The target is a STAS domain-containing protein from Rhodospirillales.

Target sequence: MDYAFTTIEGCDGILLSGRCTYEDGTRFHDMLRDWDFAASPKVPIDLRFVTFIDSAAIGMMFILANRCREAGGHIIASGAAPHILRALRRAALDRYMEFR

Starting binder sequence: SSSSSEEEEEEEIEELLEELQQVFFEIAEIAMNFEVKGGKISLKKAKKKLKKKSKKFKKLSKKVEKYDDEDLEDLADILEDFINSFQKQLEKQQ

Backbone model:
């Protein structure tokens, strides 16, 4: 999994790419450490280039969502391929983030 | 919406969904802290924490069986898969 901090529709956001799996724990931790949750009430996340997600990576999405909520913000996740979106919805992540 | 007993069941399902998601979040934190370079928690501590959360999951899973709800079943299945996968990873580290 790779991540980049970039501009999405005029806001600072996060681009995720590749396979998101249990092996990416350090990269997820680094992303969470480096993102300033307090600076932005909206966190756009671009999922267009995510090709695979496992149950551990779904758990990491829960961590991300909880950190956003603790800071008073919310996530707008966009562009997920159908199989990625299905996995995220089966975990009921739509209760914690908006999917576009 | 319909009768008040259906509203009570829907509230119970929502509460159970939230409890399962909280356990999912807690286990994900254990896994991330164990896998972080430089390790925030030891193998022994990770196993102990996972055992405690697995026990909490098992209690919640029994409640899931009382409701015929696809969202509860889906989330419980995903969380069980995560727990089993993480247990296998911890066993490989011995």
């Amino acid at each position: 999994m790779d991540y980049a901090f970039t501009t999405i529709e005029g806001c600072d956001g996060i681009l995720l790419s590749g396979r998101c799996t249990y092996e990416d724990g350090t990269r997820f931790h680094d992303m969470l450490r480096d993102w300033d949750f307090a600076a932005s009430p909206k966190v756009p996340i671009d999922l267009r280039f995510v090709t695979f997600i496992d149950s551990a990576a779904i758990g990491m999405m829960f961590i991300l969502a909880n950190r956003c909520r603790e800071a008073g913000g919310h996530i707008i996740a966009s562009g997920a391929a159908p199989h990625i979106l299905r996995a995220l919805r089966r975990a009921a992540l739509d209760r914690y983030m908006e999917f576009r | 919406s319909s009768s008040s007993s259906e509203e009570e069941e829907e509230e119970e399902i929502e509460e159970l969904l939230e409890e399962l998601q909280q356990v999912f979040f807690e286990i994900a934190e254990i896994a991330m802290n164990f896998e972080v370079k430089g390790g925030k928690i030891s193998l022994k501590k990770a196993k102990k924490k996972l055992k405690k959360k697995s026990k909490k999951f098992k209690k919640l899973s029994k409640k899931v069986e009382k409701y015929d709800d696809e969202d509860l079943e889906d989330l419980a299945d995903i969380l069980e898969d995560f727990i089993n996968s993480f247990q296998k990873q911890l066993e490989k580290q011995q």

All structures and binding outcomes below are computed predictions, and none has been measured experimentally.

## Variant 1: E35L and Q89E

The prediction for E35L with Q89E is that binding deteriorates sharply from the starting design, which stays the incumbent. In the binder's first helix, E35 makes a backbone hydrogen bond to target T26, whereas leucine only grazes T26 and Y22. In the third helix, Q89 rests against target Y22, which glutamate hardly reaches. Binder E18 and Q21 also lose their polar links to target R95. Neither change can be singled out as the cause.

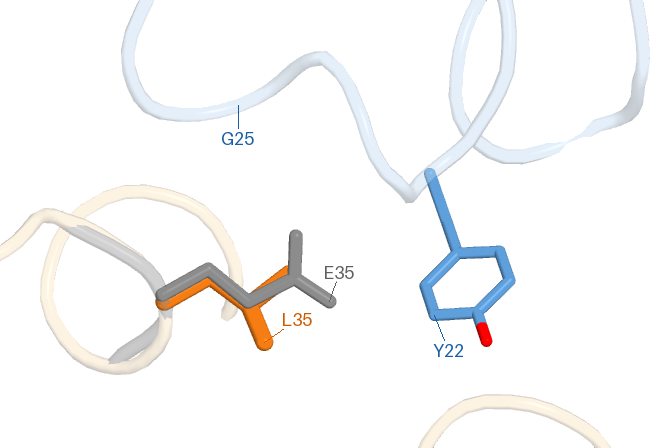
E35L near target Y22 and G25, with the old side chain gray, the new one orange and target residues blue. The close-ups each come from a single predicted structure, whose polar contacts are dashed; the text counts only contacts that most of the models share.

## Variant 2: D74E

Computationally, the binder carrying D74E binds far less favorably than the incumbent and is dropped. Third-helix D74 forms a salt bridge with target R90; glutamate keeps the charge and the contact but not the bridge. Although binder L17 now touches target R95, binder Q21 loses hydrogen bonds to R95 and the A91 backbone. The extra methylene may shift how the binder sits.

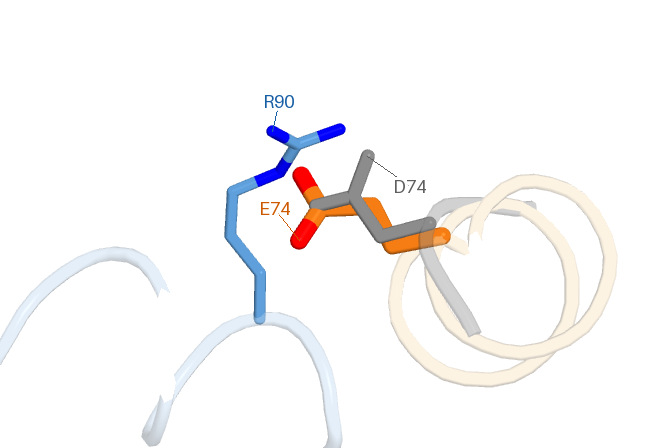
D74E beside target R90.

## Variant 3: I78E

Relative to the incumbent, I78E greatly weakens the predicted association and is not kept. Third-helix I78 lies against target S55, R90 and A91. Glutamate trades this packing for hydrogen bonds to S55, which probably cannot repay the lost hydrophobic contact and the cost of partly burying a charge.

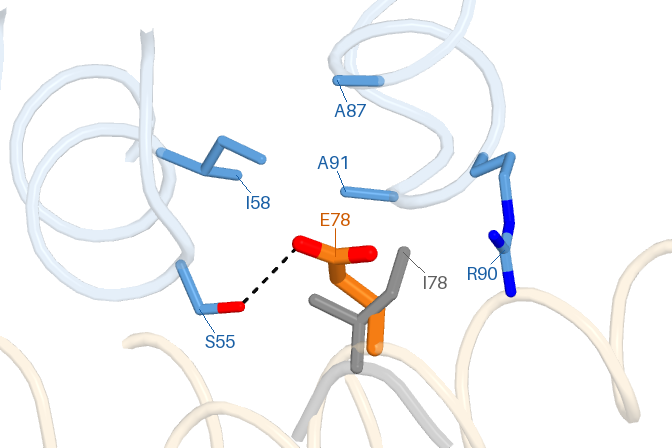
I78E among target S55, I58, A87, R90 and A91.

## Variant 4: K40M

The model indicates that K40M leaves the interface about as strong as before, so the incumbent stands. K40, in a binder loop, hydrogen-bonds to target H29, while methionine only brushes it. That bond seems to contribute little, as is common where water competes for polar groups.

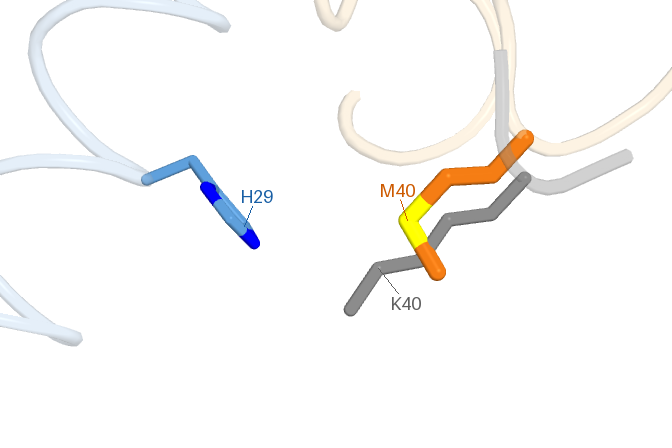
K40M beside target H29.

## Variant 5: E14D and F25R

For E14D with F25R, both in the first helix, predicted binding improves, and the pair becomes the incumbent. The shorter D14 retains the salt bridge to target R95. R25 covers target F62, I63 and N66 as phenylalanine did, plausibly using the aliphatic part of its side chain.

Elsewhere, binder E29 gains a salt bridge to target R67, binder F24 reaches target S55, and binder M32 exchanges target I63 for G25. Binder Q21 loses its hydrogen bond to R95. The benefit cannot be assigned to either change alone.

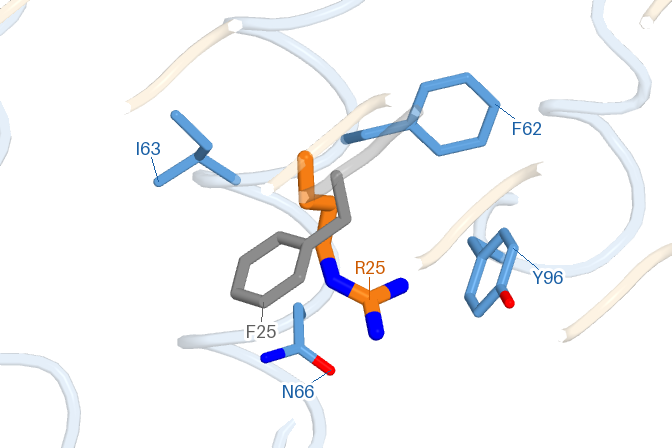
F25R against target F62, I63, N66 and Y96.

## Variant 6: F82Y

In the computation, the binder carrying F82Y binds comparably to the incumbent, which is retained. Either ring at this third-helix position sits against target S55 and A56. The added hydroxyl appears tolerated but brings no new bond, and neighboring binder D81 loses its hydrogen bond to S55.

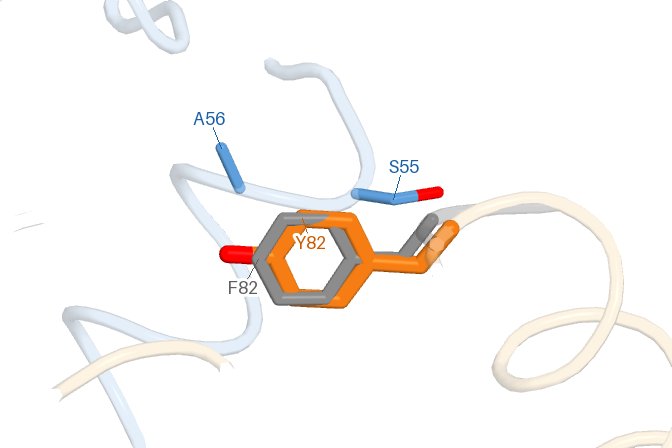
F82Y against target S55 and A56.

## Variant 7: K37Q and D74E

Compared with the incumbent, K37Q with D74E markedly weakens the modelled association, and neither is carried forward. Binder loop residue K37 has a backbone hydrogen bond to target T26, but glutamine makes no lasting contact. E74 keeps the salt bridge to target R90 this time, while binder Q21 loses its bond to the target A92 backbone. D74E is costly by itself in variant 2, so it may contribute here even with the bridge intact.

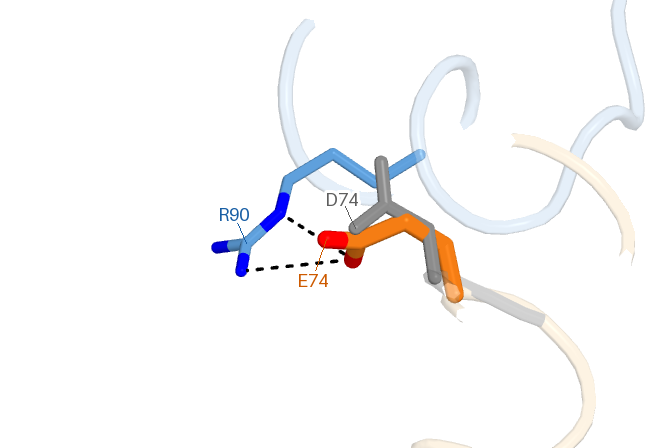
D74E next to target R90.

## Variant 8: E18T

According to the model, E18T strengthens the interface, and it joins the incumbent. First-helix E18, originally paired with target R95, has by now no persistent target contact. Threonine hydrogen-bonds to R95, and binder D14 and Q21 gain hydrogen bonds to the same arginine. A short hydroxyl side chain may let these groups gather around R95, apparently outweighing the loss of the binder E29 salt bridge to target R67 and the binder D81 bond to target S55.

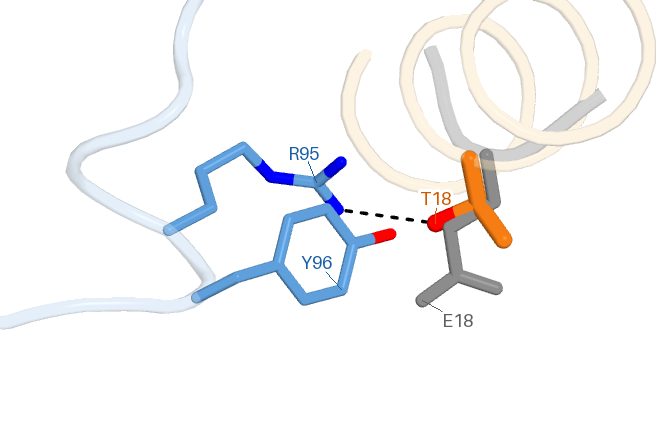
E18T near target R95 and Y96.

## Variant 9: E29R

With E29R, predicted binding deteriorates steeply, and the change is discarded. Both side chains at this first-helix position contact target I63, but binder D14 and Q21 lose hydrogen bonds to target R95. The local contact does not explain the drop. One possibility is repulsion from target R67, with which E29 pairs in some of the models.

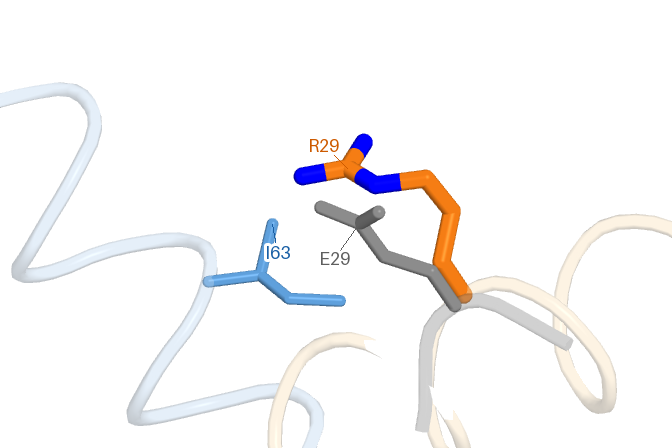
E29R beside target I63.

## Variant 10: A28L and Q89T

Computationally, the binder carrying A28L and Q89T fares far worse than the incumbent, which stays. The model cannot place this variant reliably, so its contacts are unknown. In the incumbent, first-helix A28 fits against target G59 and I63, and Q89 against target Y22. An alanine facing a glycine suggests a close approach with little room for leucine, though Q89T may also contribute.

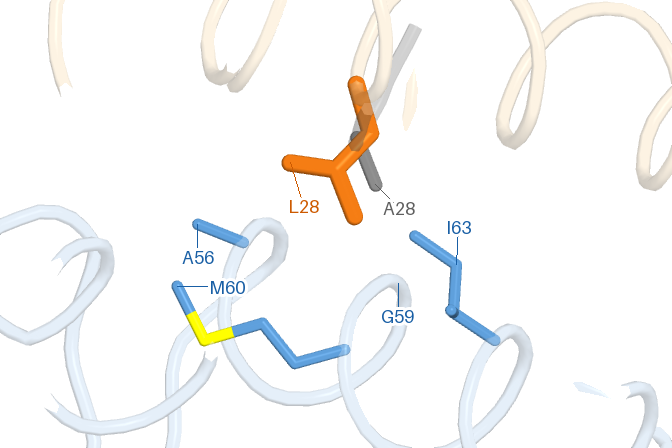
A28L with target A56, G59, M60 and I63.

## Variant 11: F24I

Relative to the incumbent, F24I severely weakens the predicted association and is rejected. The first-helix phenylalanine spans target S55, I58, G59 and F62, whereas isoleucine reaches only G59 and F62. Binder D14, T18 and Q21 lose hydrogen bonds to target R95 or A91, and new contacts to target M60, F62 and R67 do not compensate. The broad ring probably seats the helix in a way that a smaller, branched group cannot.

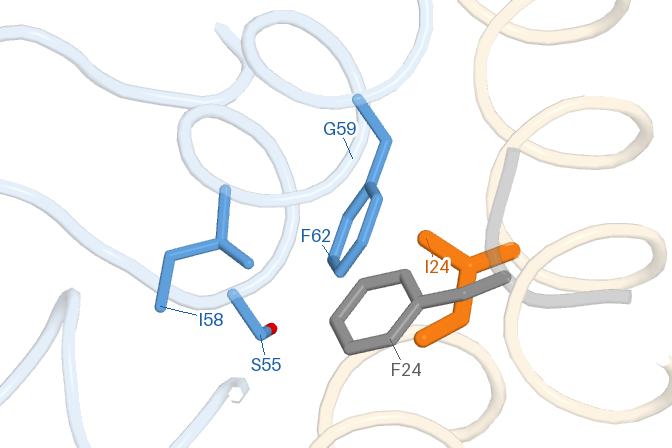
F24I against target S55, I58, G59 and F62.

## Variant 12: L75Q

The model says L75Q weakens the interface substantially, leaving the incumbent in place. Third-helix L75 rests on target A91, while glutamine makes only glancing contact with A91, A92 and F62. Binder D14 and Q21 also lose backbone-mediated hydrogen bonds to target R95 and A92, respectively. A polar amide is likely a poor match for this nonpolar patch.

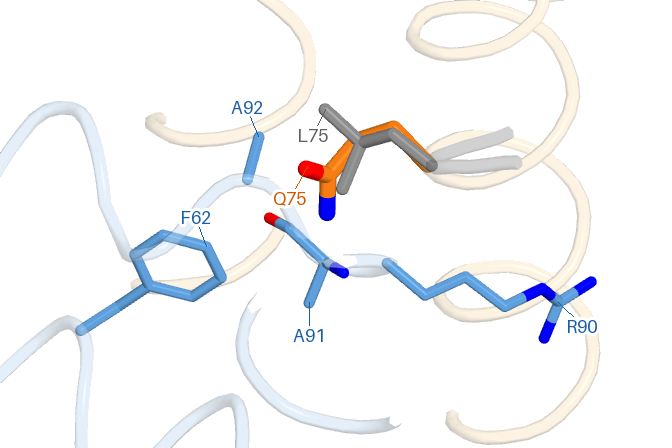
L75Q near target F62, R90, A91 and A92.

## Variant 13: Q21R and L75E

For Q21R with L75E, computed binding deteriorates drastically, and both are set aside. No dependable arrangement of the complex emerges. In the incumbent, first-helix Q21 lies against target F62 and Y96 and hydrogen-bonds to R95, Y96 and the backbone of A91 and A92. Arginine may be too long for that network, and glutamate puts a charge where L75 meets target A91. Either could be responsible.

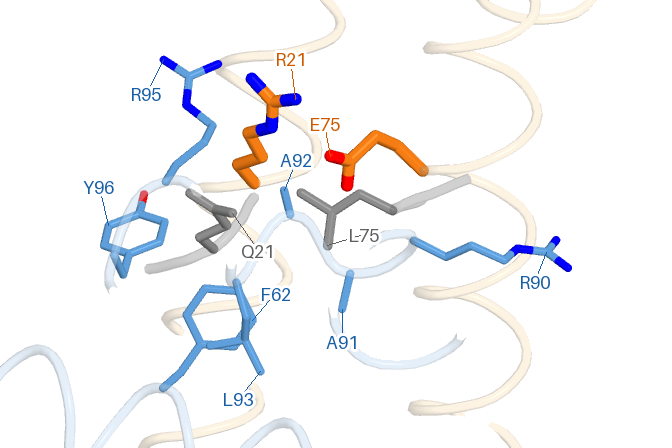
Q21R and L75E with target F62, R90, A91, A92, R95 and Y96.

## Variant 14: D74V

In the prediction, the binder carrying D74V binds less favorably than the incumbent and is not adopted. Valine still touches target R90 but cannot form a salt bridge. Taken with the larger losses in the glutamate variants, this suggests that the position depends on aspartate's short length as well as its charge.

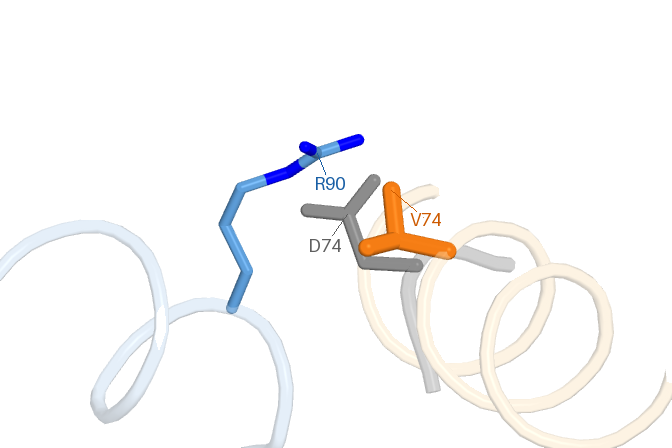
D74V beside target R90.

## Variant 15: L17A and I78F

Against the incumbent, L17A with I78F greatly weakens the expected association, and neither is kept. The variant's placement is too uncertain to give contacts. In the incumbent, first-helix L17 leans on target R95, and I78 on target R90 and A91. Alanine may leave a gap and phenylalanine may crowd its site, but these effects are not separated.

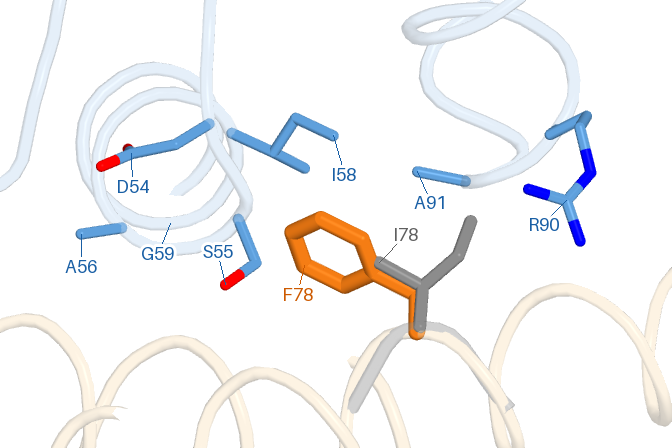
I78F, with the variant laid onto the earlier design's pose, near target S55, I58, R90 and A91.

## Variant 16: E35Q

The model finds that E35Q strengthens the interface, making this variant the incumbent. E35 touches target G25 and makes a backbone hydrogen bond to T26. Glutamine keeps that bond, adds hydrogen bonds to the backbone of target Y22 and G25, and lies against Y22. Its amide can donate hydrogen bonds, unlike a carboxylate, and probably avoids repulsion from target E23 and D24. Binder I78, D81 and F82 gain contacts with target S55, while binder K37 loses its bond to T26.

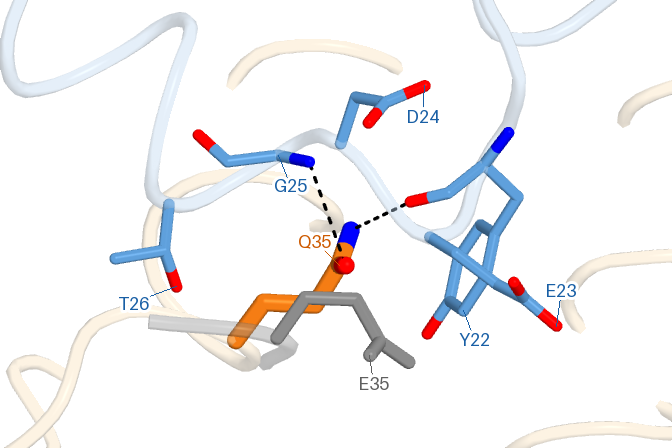
E35Q alongside target Y22, E23, D24, G25 and T26.

## Variant 17: Q21W

With Q21W, predicted binding deteriorates heavily, and the incumbent is retained. Tryptophan still contacts target F62 and Y96 and extends to N66 and R69, but it loses glutamine's hydrogen bonds to A91, A92, R95 and Y96. Binder D14 and T18 also lose hydrogen bonds to R95. Added nonpolar contact, including binder M32 with target M60 and binder L75 with target F62, apparently cannot replace this polar network.

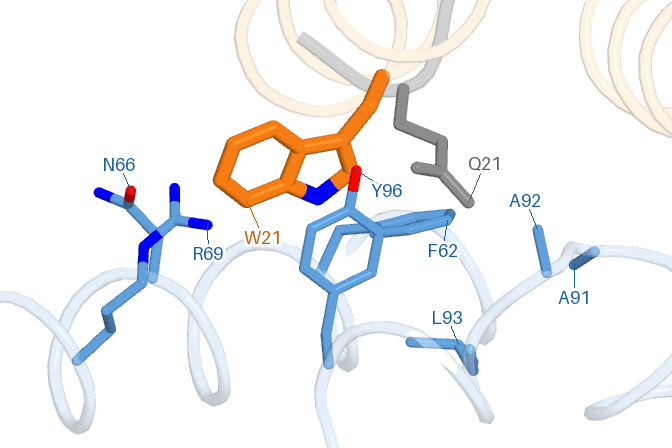
Q21W among target F62, N66, R69, A91, A92 and Y96.

## The resulting design

The best design overall is variant 16, which carries E14D, E18T, F25R and E35Q. It is predicted to bind far better than the starting design, and its interface is modelled with confidence.

Final binder sequence: SSSSSEEEEEEEIDELLTELQQVFREIAEIAMNFQVKGGKISLKKAKKKLKKKSKKFKKLSKKVEKYDDEDLEDLADILEDFINSFQKQLEKQQ

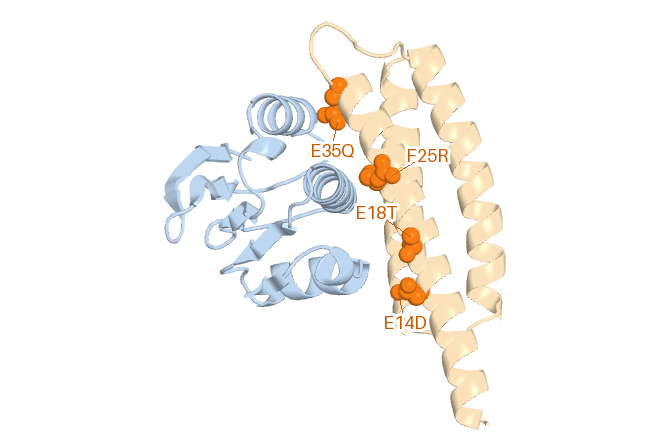
The final complex, with the target pale blue, the binder pale orange and side chains that differ from the start as orange spheres.

## What the target favors

The predictions favor a nonpolar center with closely fitted polar groups around it. On the binder, that means aromatic F24 over target S55, I58, G59 and F62, and hydrophobic L75 and I78 against target A91. Small A28 opposite target G59 also appears suitable, although it is changed only in a pair. Binder position 25 accommodates arginine over target F62 and I63, position 82 accepts either phenylalanine or tyrosine, and K40 can give way to methionine.

Among the binder's polar positions, the predictions favor glutamine at 21 for the target's A91 to Y96 segment, with threonine at 18 and an acid at 14 for target R95. They also favor aspartate at 74 for target R90, glutamate over arginine at 29 near target R67, and glutamine at 35 for the backbone of target Y22 to T26.

The changes to avoid in these models are bulk at 21, a smaller branched side chain at 24, positive charge at 29, a longer or nonpolar replacement at 74, and polar groups at 75 or 78. Many disfavored variants also lose hydrogen bonds around target A91, A92 and R95, even when the change lies elsewhere, so that network is worth preserving.